User: I'd like to learn what improves a binder on one target, a helix-turn-helix domain from Acidaminococcaceae, a fold best known for binding DNA. The binder is a nanobody, and I'll number both chains sequentially.
The target is: MDILEKECRRIGLNIMFRRKELQMTQETLASLSGVSRSRISDIERGREVFKISSLMLIAEALQIDYRELLK
The starting nanobody is: QVQLQESGGGLVQAGGSLRLSCAVSGSFDIIVDTDWYRQAPGKQRELVASLSDDGNTDYADSVKGRFTITRDNAKNTVYLQMNSLKPEDTAVYYCHAYIYDASASDPTADYWGQGTQVTVSS

A model of the two together, with the target as the first chain:
């Protein structure tokens, strides 16, 4: 597994765990972020190399600094 | 170590129904999603249905309205209810799971079942 795939999986898990911490569904995160539900699912699974802009929208919806999702 | 075991395949006449099961066993923390794929002879494997851990589903256009993916959390078992079956649905059906386990050195992994044959006769 290459470094890009590994990092996307790690960041995707951080998104999923934060969303679950807030007791938020993928549909609610999609609605709040403007990122489609299917794309949210792909990002959480590490199946998509996402744009930084998508990450920032998701972080705003999750009420967290996007840099925290990168840790 | 996670194992996926499919069951429920077989021979059915066109218009009939089958229910596939995929039991997930072993050591893990979270089943992040589960999917059903199928592969007909000489064709590429295709996604049929997907189920996320929060209950969201996605279906291939060719099966929408006829197939339903569900999960029994108590049994860690995923089902594919296949109704109004057509000869075109004939394929080997594979269960897939994307699993998180914090105790593993690589905490995420993909697991596949061995496949179950579905044959729809006209």
């Amino acid at each position: 597994m290459d470094i890009l795939e590994k990092e996307c999986r790690r960041i995707g898990l951080n998104i999923m765990f934060r969303r679950k911490e807030l007791q938020m569904t993928q549909e609610t995160l999609a609605s709040l972020s403007g990122v489609s539900r299917s794309r949210i699912s792909d990002i959480e699974r590490g199946r998509e190399v996402f744009k930084i802009s998508s990450l920032m929208l998701i972080a705003e919806a999750l009420q967290i600094d996007y840099r925290e999702l990168l840790k | 170590q996670v194992q996926l075991q499919e069951s429920g395949g077989g021979l059915v006449q066109a218009g009939g129904s089958l229910r596939l099961s995929c039991a997930v066993s072993g050591s893990f923390d979270i089943i992040v999603d589960t999917d059903w794929y199928r592969q007909a002879p000489g064709k590429q494997r295709e996604l049929v249905a997907s189920l996320s851990d929060d209950g969201n589903t996605d279906y291939a256009d060719s099966v929408k309205g006829r197939f339903t993916i569900t999960r029994d959390n108590a049994k860690n078992t995923v089902y594919l209810q296949m109704n109004s079956l057509k000869p075109e649905d004939t394929a080997v059906y594979y269960c897939h799971a994307y699993i998180y386990d914090a105790s593993a050195s690589d905490p995420t992994a993909d697991y596949w079942g061995q496949g179950t044959q579905v044959t729809v006769s006209s």
How does it sit?

Reply: First, a caution: the structures and the rankings we'll discuss all come from a structure prediction model, not from measurements. In that model, the nanobody's three loops cover a strongly basic face of the target. CDR1 places Ile30 against Phe17, Val32 against Met16, and Asp33 in a salt bridge with Arg45. In CDR2, Ser50 hydrogen-bonds to Arg45, while Asp53, Asp54 and Asp58 pair with Lys20, Arg19 and Arg37. Asn56 hydrogen-bonds to Gln26 and lies against Arg37. CDR3 brings Tyr98 to Arg9 and Arg45, Tyr100 to Leu13 and Phe17, Thr108 to Leu13, and Asp110 into a salt bridge with Arg9. So it is acid against base, with a greasy patch in the middle.

User: Let's begin with CDR3 and D110Q. The size stays similar but the charge goes. What happens?

Reply: Asp110 is the binder's salt-bridge partner for the target's Arg9. With Gln there, the design ranks lower, and the starting design remains the running best. The model gives no placement for Gln110 reliable enough to read contacts from. A likely reason is that a neutral side chain cannot replace the salt bridge.

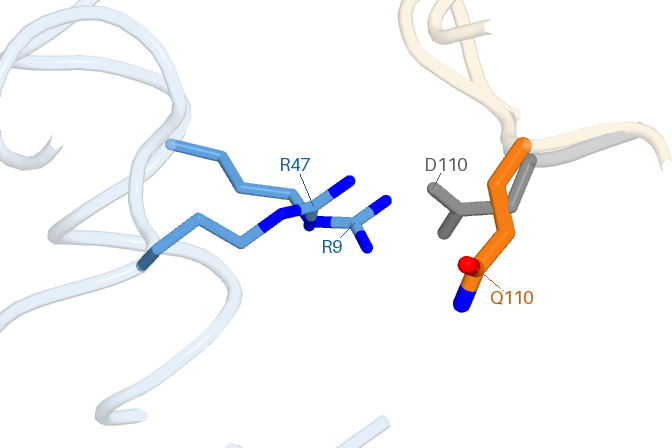
D110Q laid onto the earlier design's pose, with the target's Arg9 and Arg47 in blue, the old side chain in gray and the new one in orange. Only one of the repeated predictions is pictured each time, with dashes for its possible hydrogen bonds; some don't hold up in repeat predictions, and the text doesn't count them.

User: The next step makes three changes at once: S50T + N56Y + D110F. What were those residues doing?

Reply: Ser50 hydrogen-bonds to Arg45, Asn56 hydrogen-bonds to Gln26 and touches Arg37, and Asp110 holds Arg9. The triple change is disfavored by the calculation, so the running best stands. None of the new side chains has a dependable position. Phe110 has no charge to offer Arg9, which may contribute, but the three effects can't be separated.

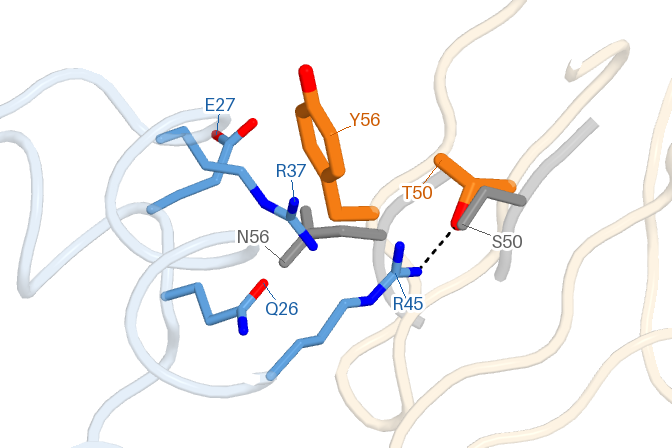
N56Y and S50T, with the target's Gln26, Glu27, Arg37 and Arg45.

User: And D54A + D58E + D110Y? One acid is lengthened and two are removed.

Reply: Asp54 bridges to Arg19 and also contacts Gln26, including a hydrogen bond to its backbone. Asp58 pairs with Arg37, and Asp110 with Arg9. This trio is a poorer predicted binder, and nothing is carried forward. The new contacts can't be read with confidence. Losing two negative charges that face arginines is a plausible cause, though the step doesn't show how much each change matters.

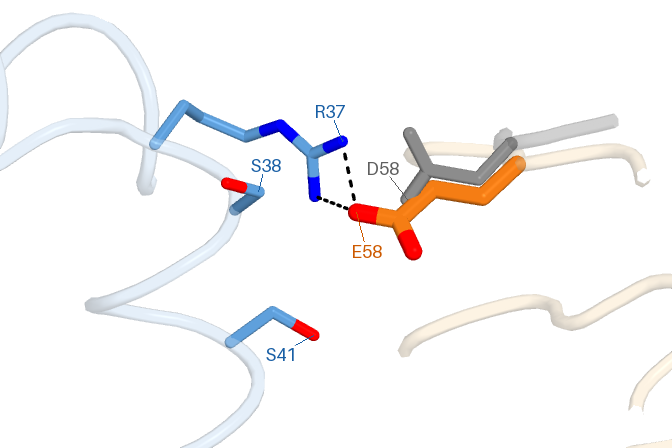
D58E, with the target's Arg37, Ser38 and Ser41.

User: Now S50D + S52M + T108E, which adds two acids and a larger greasy side chain.

Reply: Before the change, Ser50 hydrogen-bonds to Arg45, Ser52 makes only slight contact with Gln26, and Thr108 rests on Leu13. The predicted rank hardly moves, so the starting design is kept. Yet the contacts look richer: Asp50 forms salt bridges with Arg45 and Arg47, Met52 lies against Ser41 and Arg45, and Glu108 touches Arg9 and Leu13. The contacts don't explain why this brings no gain. One change may be offsetting another.

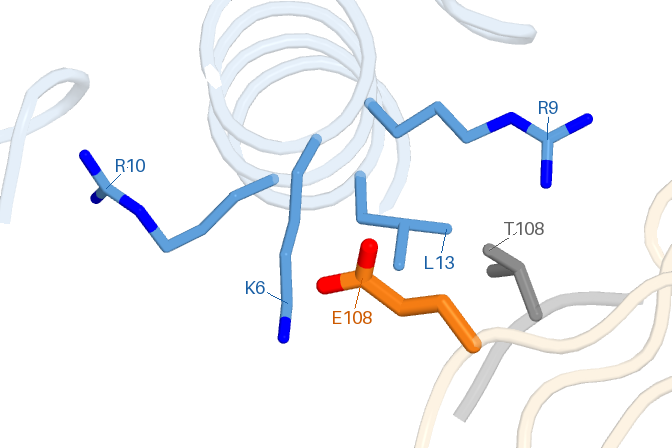
T108E, with the target's Lys6, Arg9, Arg10 and Leu13.

User: Back to position 110, with D110E. The charge is kept and the side chain is one carbon longer.

Reply: Asp110 still has its salt bridge with Arg9 at this point. The Glu version is expected to reduce affinity, and the running best is unchanged. The model finds no trustworthy position for Glu110. Since the charge is the same, the extra length is the likely problem, which suggests that this spot depends on size as well as charge.

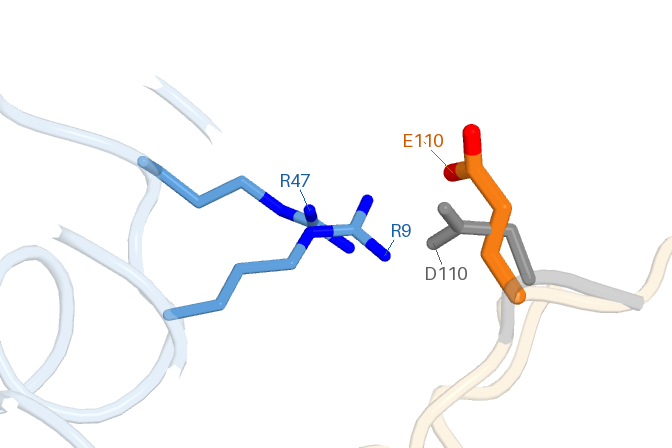
D110E laid onto the earlier design's pose, with the target's Arg9 and Arg47.

User: What about I30L in CDR1? That swaps one greasy side chain for another of the same size.

Reply: Ile30 sits against Phe17. With Leu the design ranks higher, so I30L is carried forward. The contacts don't explain it. Leu30 only grazes Met16 and Phe17, and elsewhere Asp58 loses its salt bridge with Arg37 and Thr108 its contact with Leu13. Leu does keep the position greasy beside greasy neighbors, but the source of the gain remains unclear.

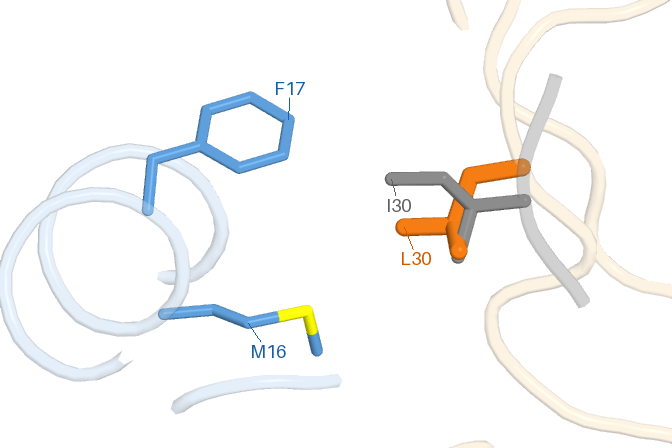
I30L, with the target's Met16 and Phe17.

User: On that new background, D53A + Y98L + Y100G trims three side chains.

Reply: Asp53 pairs with Lys20, Tyr98 lies against Arg9 and Arg45, and Tyr100 covers Leu13 and Phe17. The modelled interface deteriorates badly, and the I30L design stays in front. No contacts can be assigned to the replacements with confidence. The step removes two aromatic rings and a charge, so a large loss is unsurprising, but it can't tell us which one matters most.

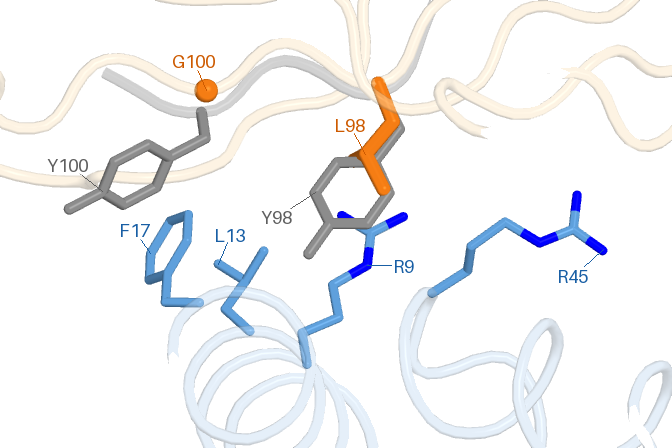
Y98L and Y100G laid onto the earlier design's pose, with the target's Arg9, Leu13, Phe17 and Arg45.

User: Then N56R, which brings a positive charge to a basic surface?

Reply: Asn56 hydrogen-bonds to Gln26 and touches Arg37. The calculation sees practically no difference, so Asn stays. Arg56 ends up near Arg37 and Arg45, all of them positive, while resting on Ser38 and Ser41. The binder's Asp58 also comes close to the target's Asp42, another pair of like charges. Perhaps the longer side chain's new contacts make up for the repulsion.

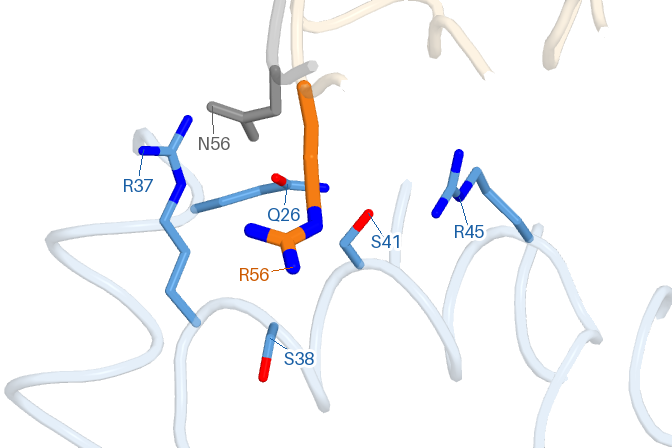
N56R, with the target's Gln26, Arg37, Ser38, Ser41 and Arg45.

User: Next, D58P + Y100T + A109M.

Reply: In the running best, Asp58 has no steady partner on the target, Tyr100 covers Leu13 and Phe17, and Ala109 just brushes Arg9. The combination ranks far lower and is dropped. The model can't place the new residues reliably. Thr100 is too small to replace an aromatic ring over that greasy pair, which may be a large part of the loss, but Pro58 and Met109 could contribute too.

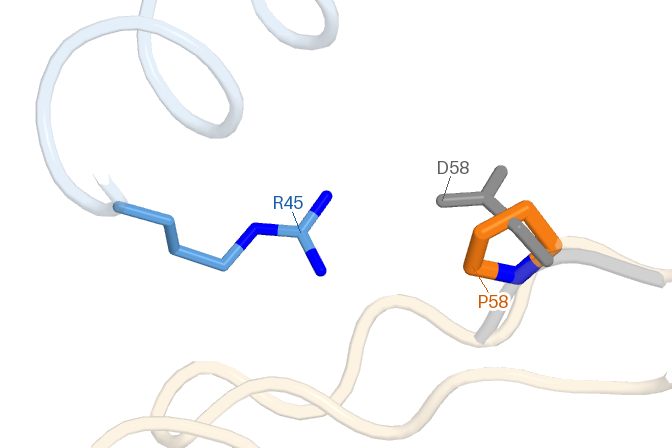
D58P laid onto the earlier design's pose, with the target's Arg45.

User: D58E was part of an earlier trio. What does it do alone?

Reply: Here it replaces an Asp58 that has no lasting contact with the target. The change is favored by the calculation, and D58E joins I30L in the running best. Glu58 forms salt bridges with Arg45 and Arg47, although it also sits near the target's Asp42, a like charge. Nearby, Asn56 gains a hydrogen bond to Ser41 and gives up its packing against Arg37. The likely reason is reach: the longer acid finds basic partners that Asp was missing.

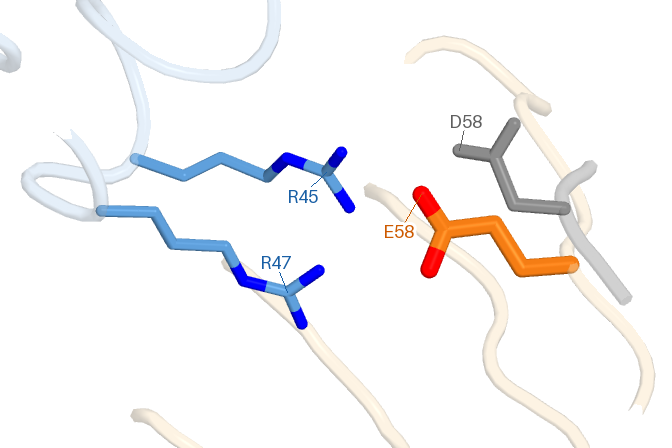
D58E, with the target's Arg45 and Arg47.

User: Let's isolate the CDR3 tyrosine, then, with Y100R.

Reply: Tyr100 still covers Leu13 and Phe17. Arg is a much poorer predicted binder, and the running best keeps its Tyr. Arg100 has no position worth interpreting. A charged side chain suits a greasy patch poorly, and this one also adds positive charge to a basic face. As the only change in this step, it shows that position 100 matters in its own right.

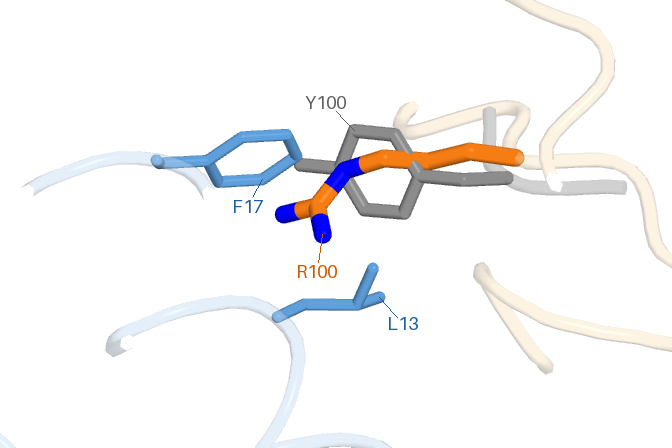
Y100R laid onto the earlier design's pose, with the target's Leu13 and Phe17.

User: D53S gives up an acid. Does that hurt?

Reply: Asp53 forms a salt bridge with Lys20. Replacing it with Ser leaves the ranking about where it was, so the change isn't adopted. Ser53 has only a faint contact with Met16. The inference is that the bridge to Lys20 adds little overall, despite looking favorable.

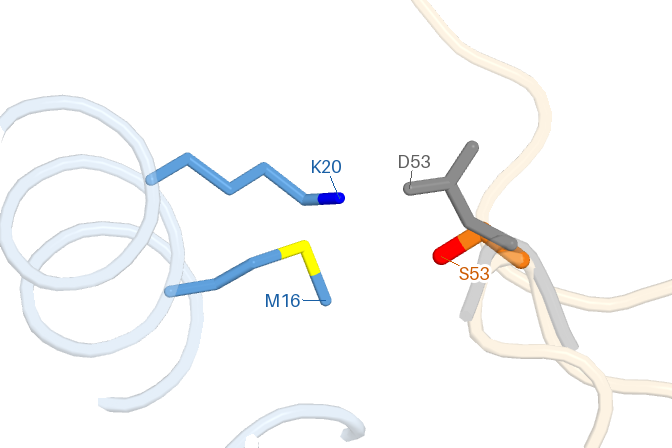
D53S, with the target's Met16 and Lys20.

User: And N56D, which adds an acid instead?

Reply: Asn56 now hydrogen-bonds to Gln26, Arg37 and Ser41. With Asp, predicted affinity is essentially level, and Asn is retained. Asp56 forms a salt bridge with Arg37 and keeps the hydrogen bond to Ser41, but the one to Gln26 is gone. A gain in charge pairing probably cancels the lost hydrogen bond.

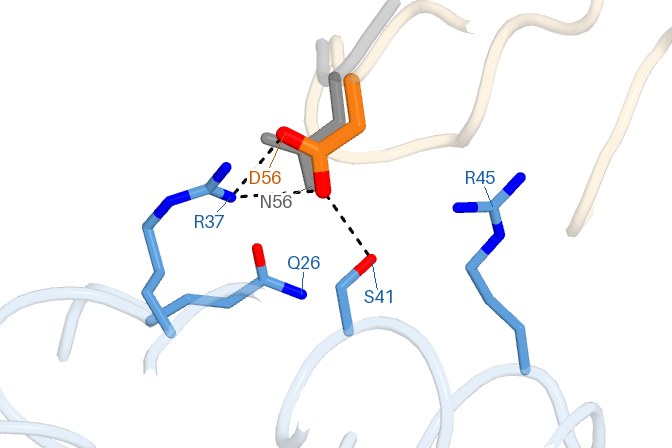
N56D, with the target's Gln26, Arg37, Ser41 and Arg45.

User: Now D33S + D54L + A109H, across all three loops.

Reply: Asp33 bridges to Arg45 and Arg47. Asp54 bridges to Arg19 and Lys20 and touches Gln26, though it lies near the target's Glu44. Ala109 barely meets Arg9. The set is expected to reduce affinity, so the running best holds. The binder also settles in a different pose, with Ser33 against Met1, Leu54 against Arg45 and His109 without a steady contact. Two acids that faced basic residues are gone, a plausible cause, but the shares can't be divided.

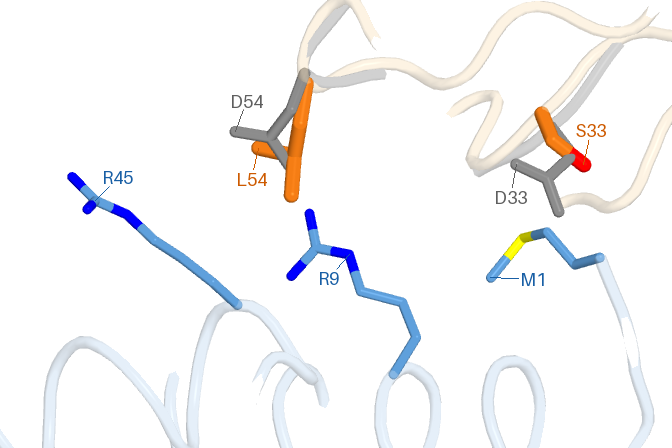
D54L and D33S, with the old binder laid onto the new pose and the target's Met1, Arg9 and Arg45.

User: Position 53 again, this time with an aromatic: D53Y.

Reply: Asp53 has its salt bridge with Lys20. The Tyr version ranks lower and is set aside. Tyr53 does rest on Met16 and Lys20, and Asp54 gains a hydrogen bond to Gln26, so the contacts alone don't predict a loss. Because Ser was tolerated here without the salt bridge, the bulk of Tyr is the likelier problem.

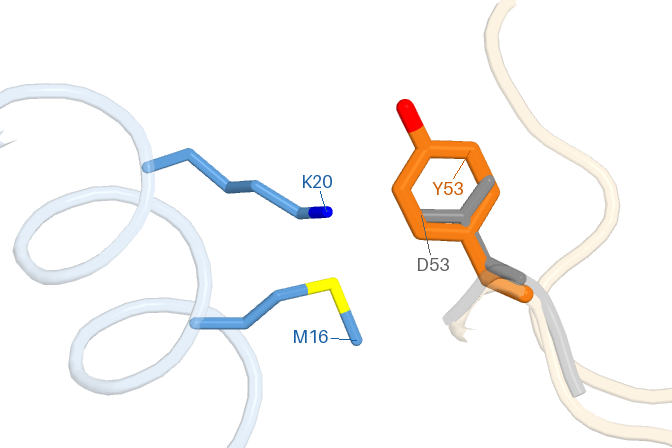
D53Y, with the target's Met16 and Lys20.

User: Then D33E + D53S + D54E: two acids lengthened and one removed.

Reply: Asp33 holds Arg45 and Arg47, Asp53 holds Lys20, and Asp54 holds Arg19 and Lys20 while sitting near the target's Glu44. The modelled interface improves, and all three changes are carried forward. Glu33 and Glu54 keep their predecessors' salt bridges, Ser53 again only skims Met16, and the close approach to Glu44 is no longer seen. Relief of that repulsion may help. D53S alone made no difference, so the glutamates may matter more, but they weren't tested separately.

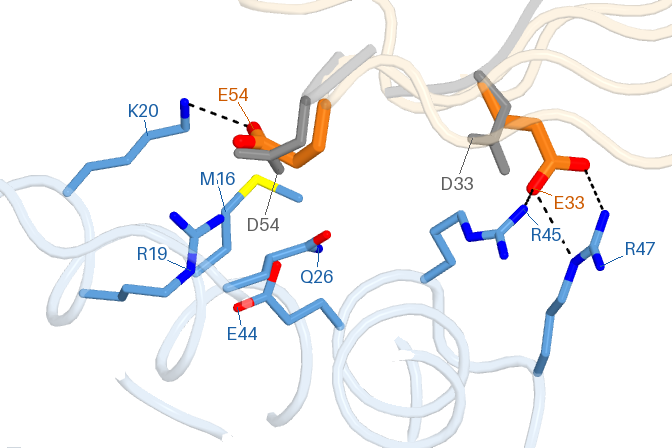
D54E and D33E, with the target's Met16, Arg19, Lys20, Gln26, Glu44, Arg45 and Arg47.

User: So which design comes out on top overall?

Reply: This last one, which combines I30L, D33E, D53S, D54E and D58E. It ranks far above the start, and its modelled interface is confident.
The best design is: QVQLQESGGGLVQAGGSLRLSCAVSGSFDLIVETDWYRQAPGKQRELVASLSSEGNTEYADSVKGRFTITRDNAKNTVYLQMNSLKPEDTAVYYCHAYIYDASASDPTADYWGQGTQVTVSS

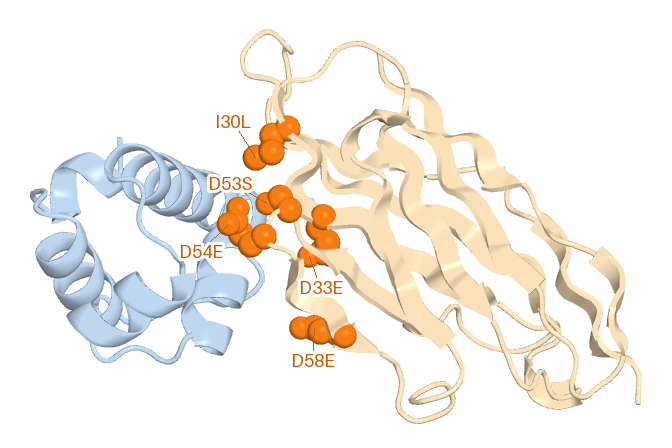
The whole final complex, with the target in pale blue, the binder in pale orange and the side chains that differ from the start as orange spheres.

User: What does this target want from a binder?

Reply: The predictions favor acids of the right length against its basic face. Glu suits position 58, where it reaches Arg45 and Arg47. Glu at 33 and 54 also looks good, opposite Arg45 and Arg47 and opposite Arg19 and Lys20, though that evidence comes from a joint change. Position 110 wants Asp facing Arg9: Gln and even Glu ranked lower alone, and Phe and Tyr did so in combinations.

The greasy patch of Leu13 and Phe17 wants Tyr100. Arg alone was much worse, as were the sets containing Gly or Thr. Tyr98, against Arg9 and Arg45, is worth keeping, but its one replacement was never isolated. Leu is preferred to Ile at position 30, for reasons the contacts don't reveal.

Other positions are more forgiving. Position 56 accepts Asn, Asp or Arg about equally, and 53 accepts Ser as well as Asp but not bulky Tyr. Above all, avoid putting a charge on the greasy patch, stripping acids from the basic face, or assuming that an added contact means a better binder.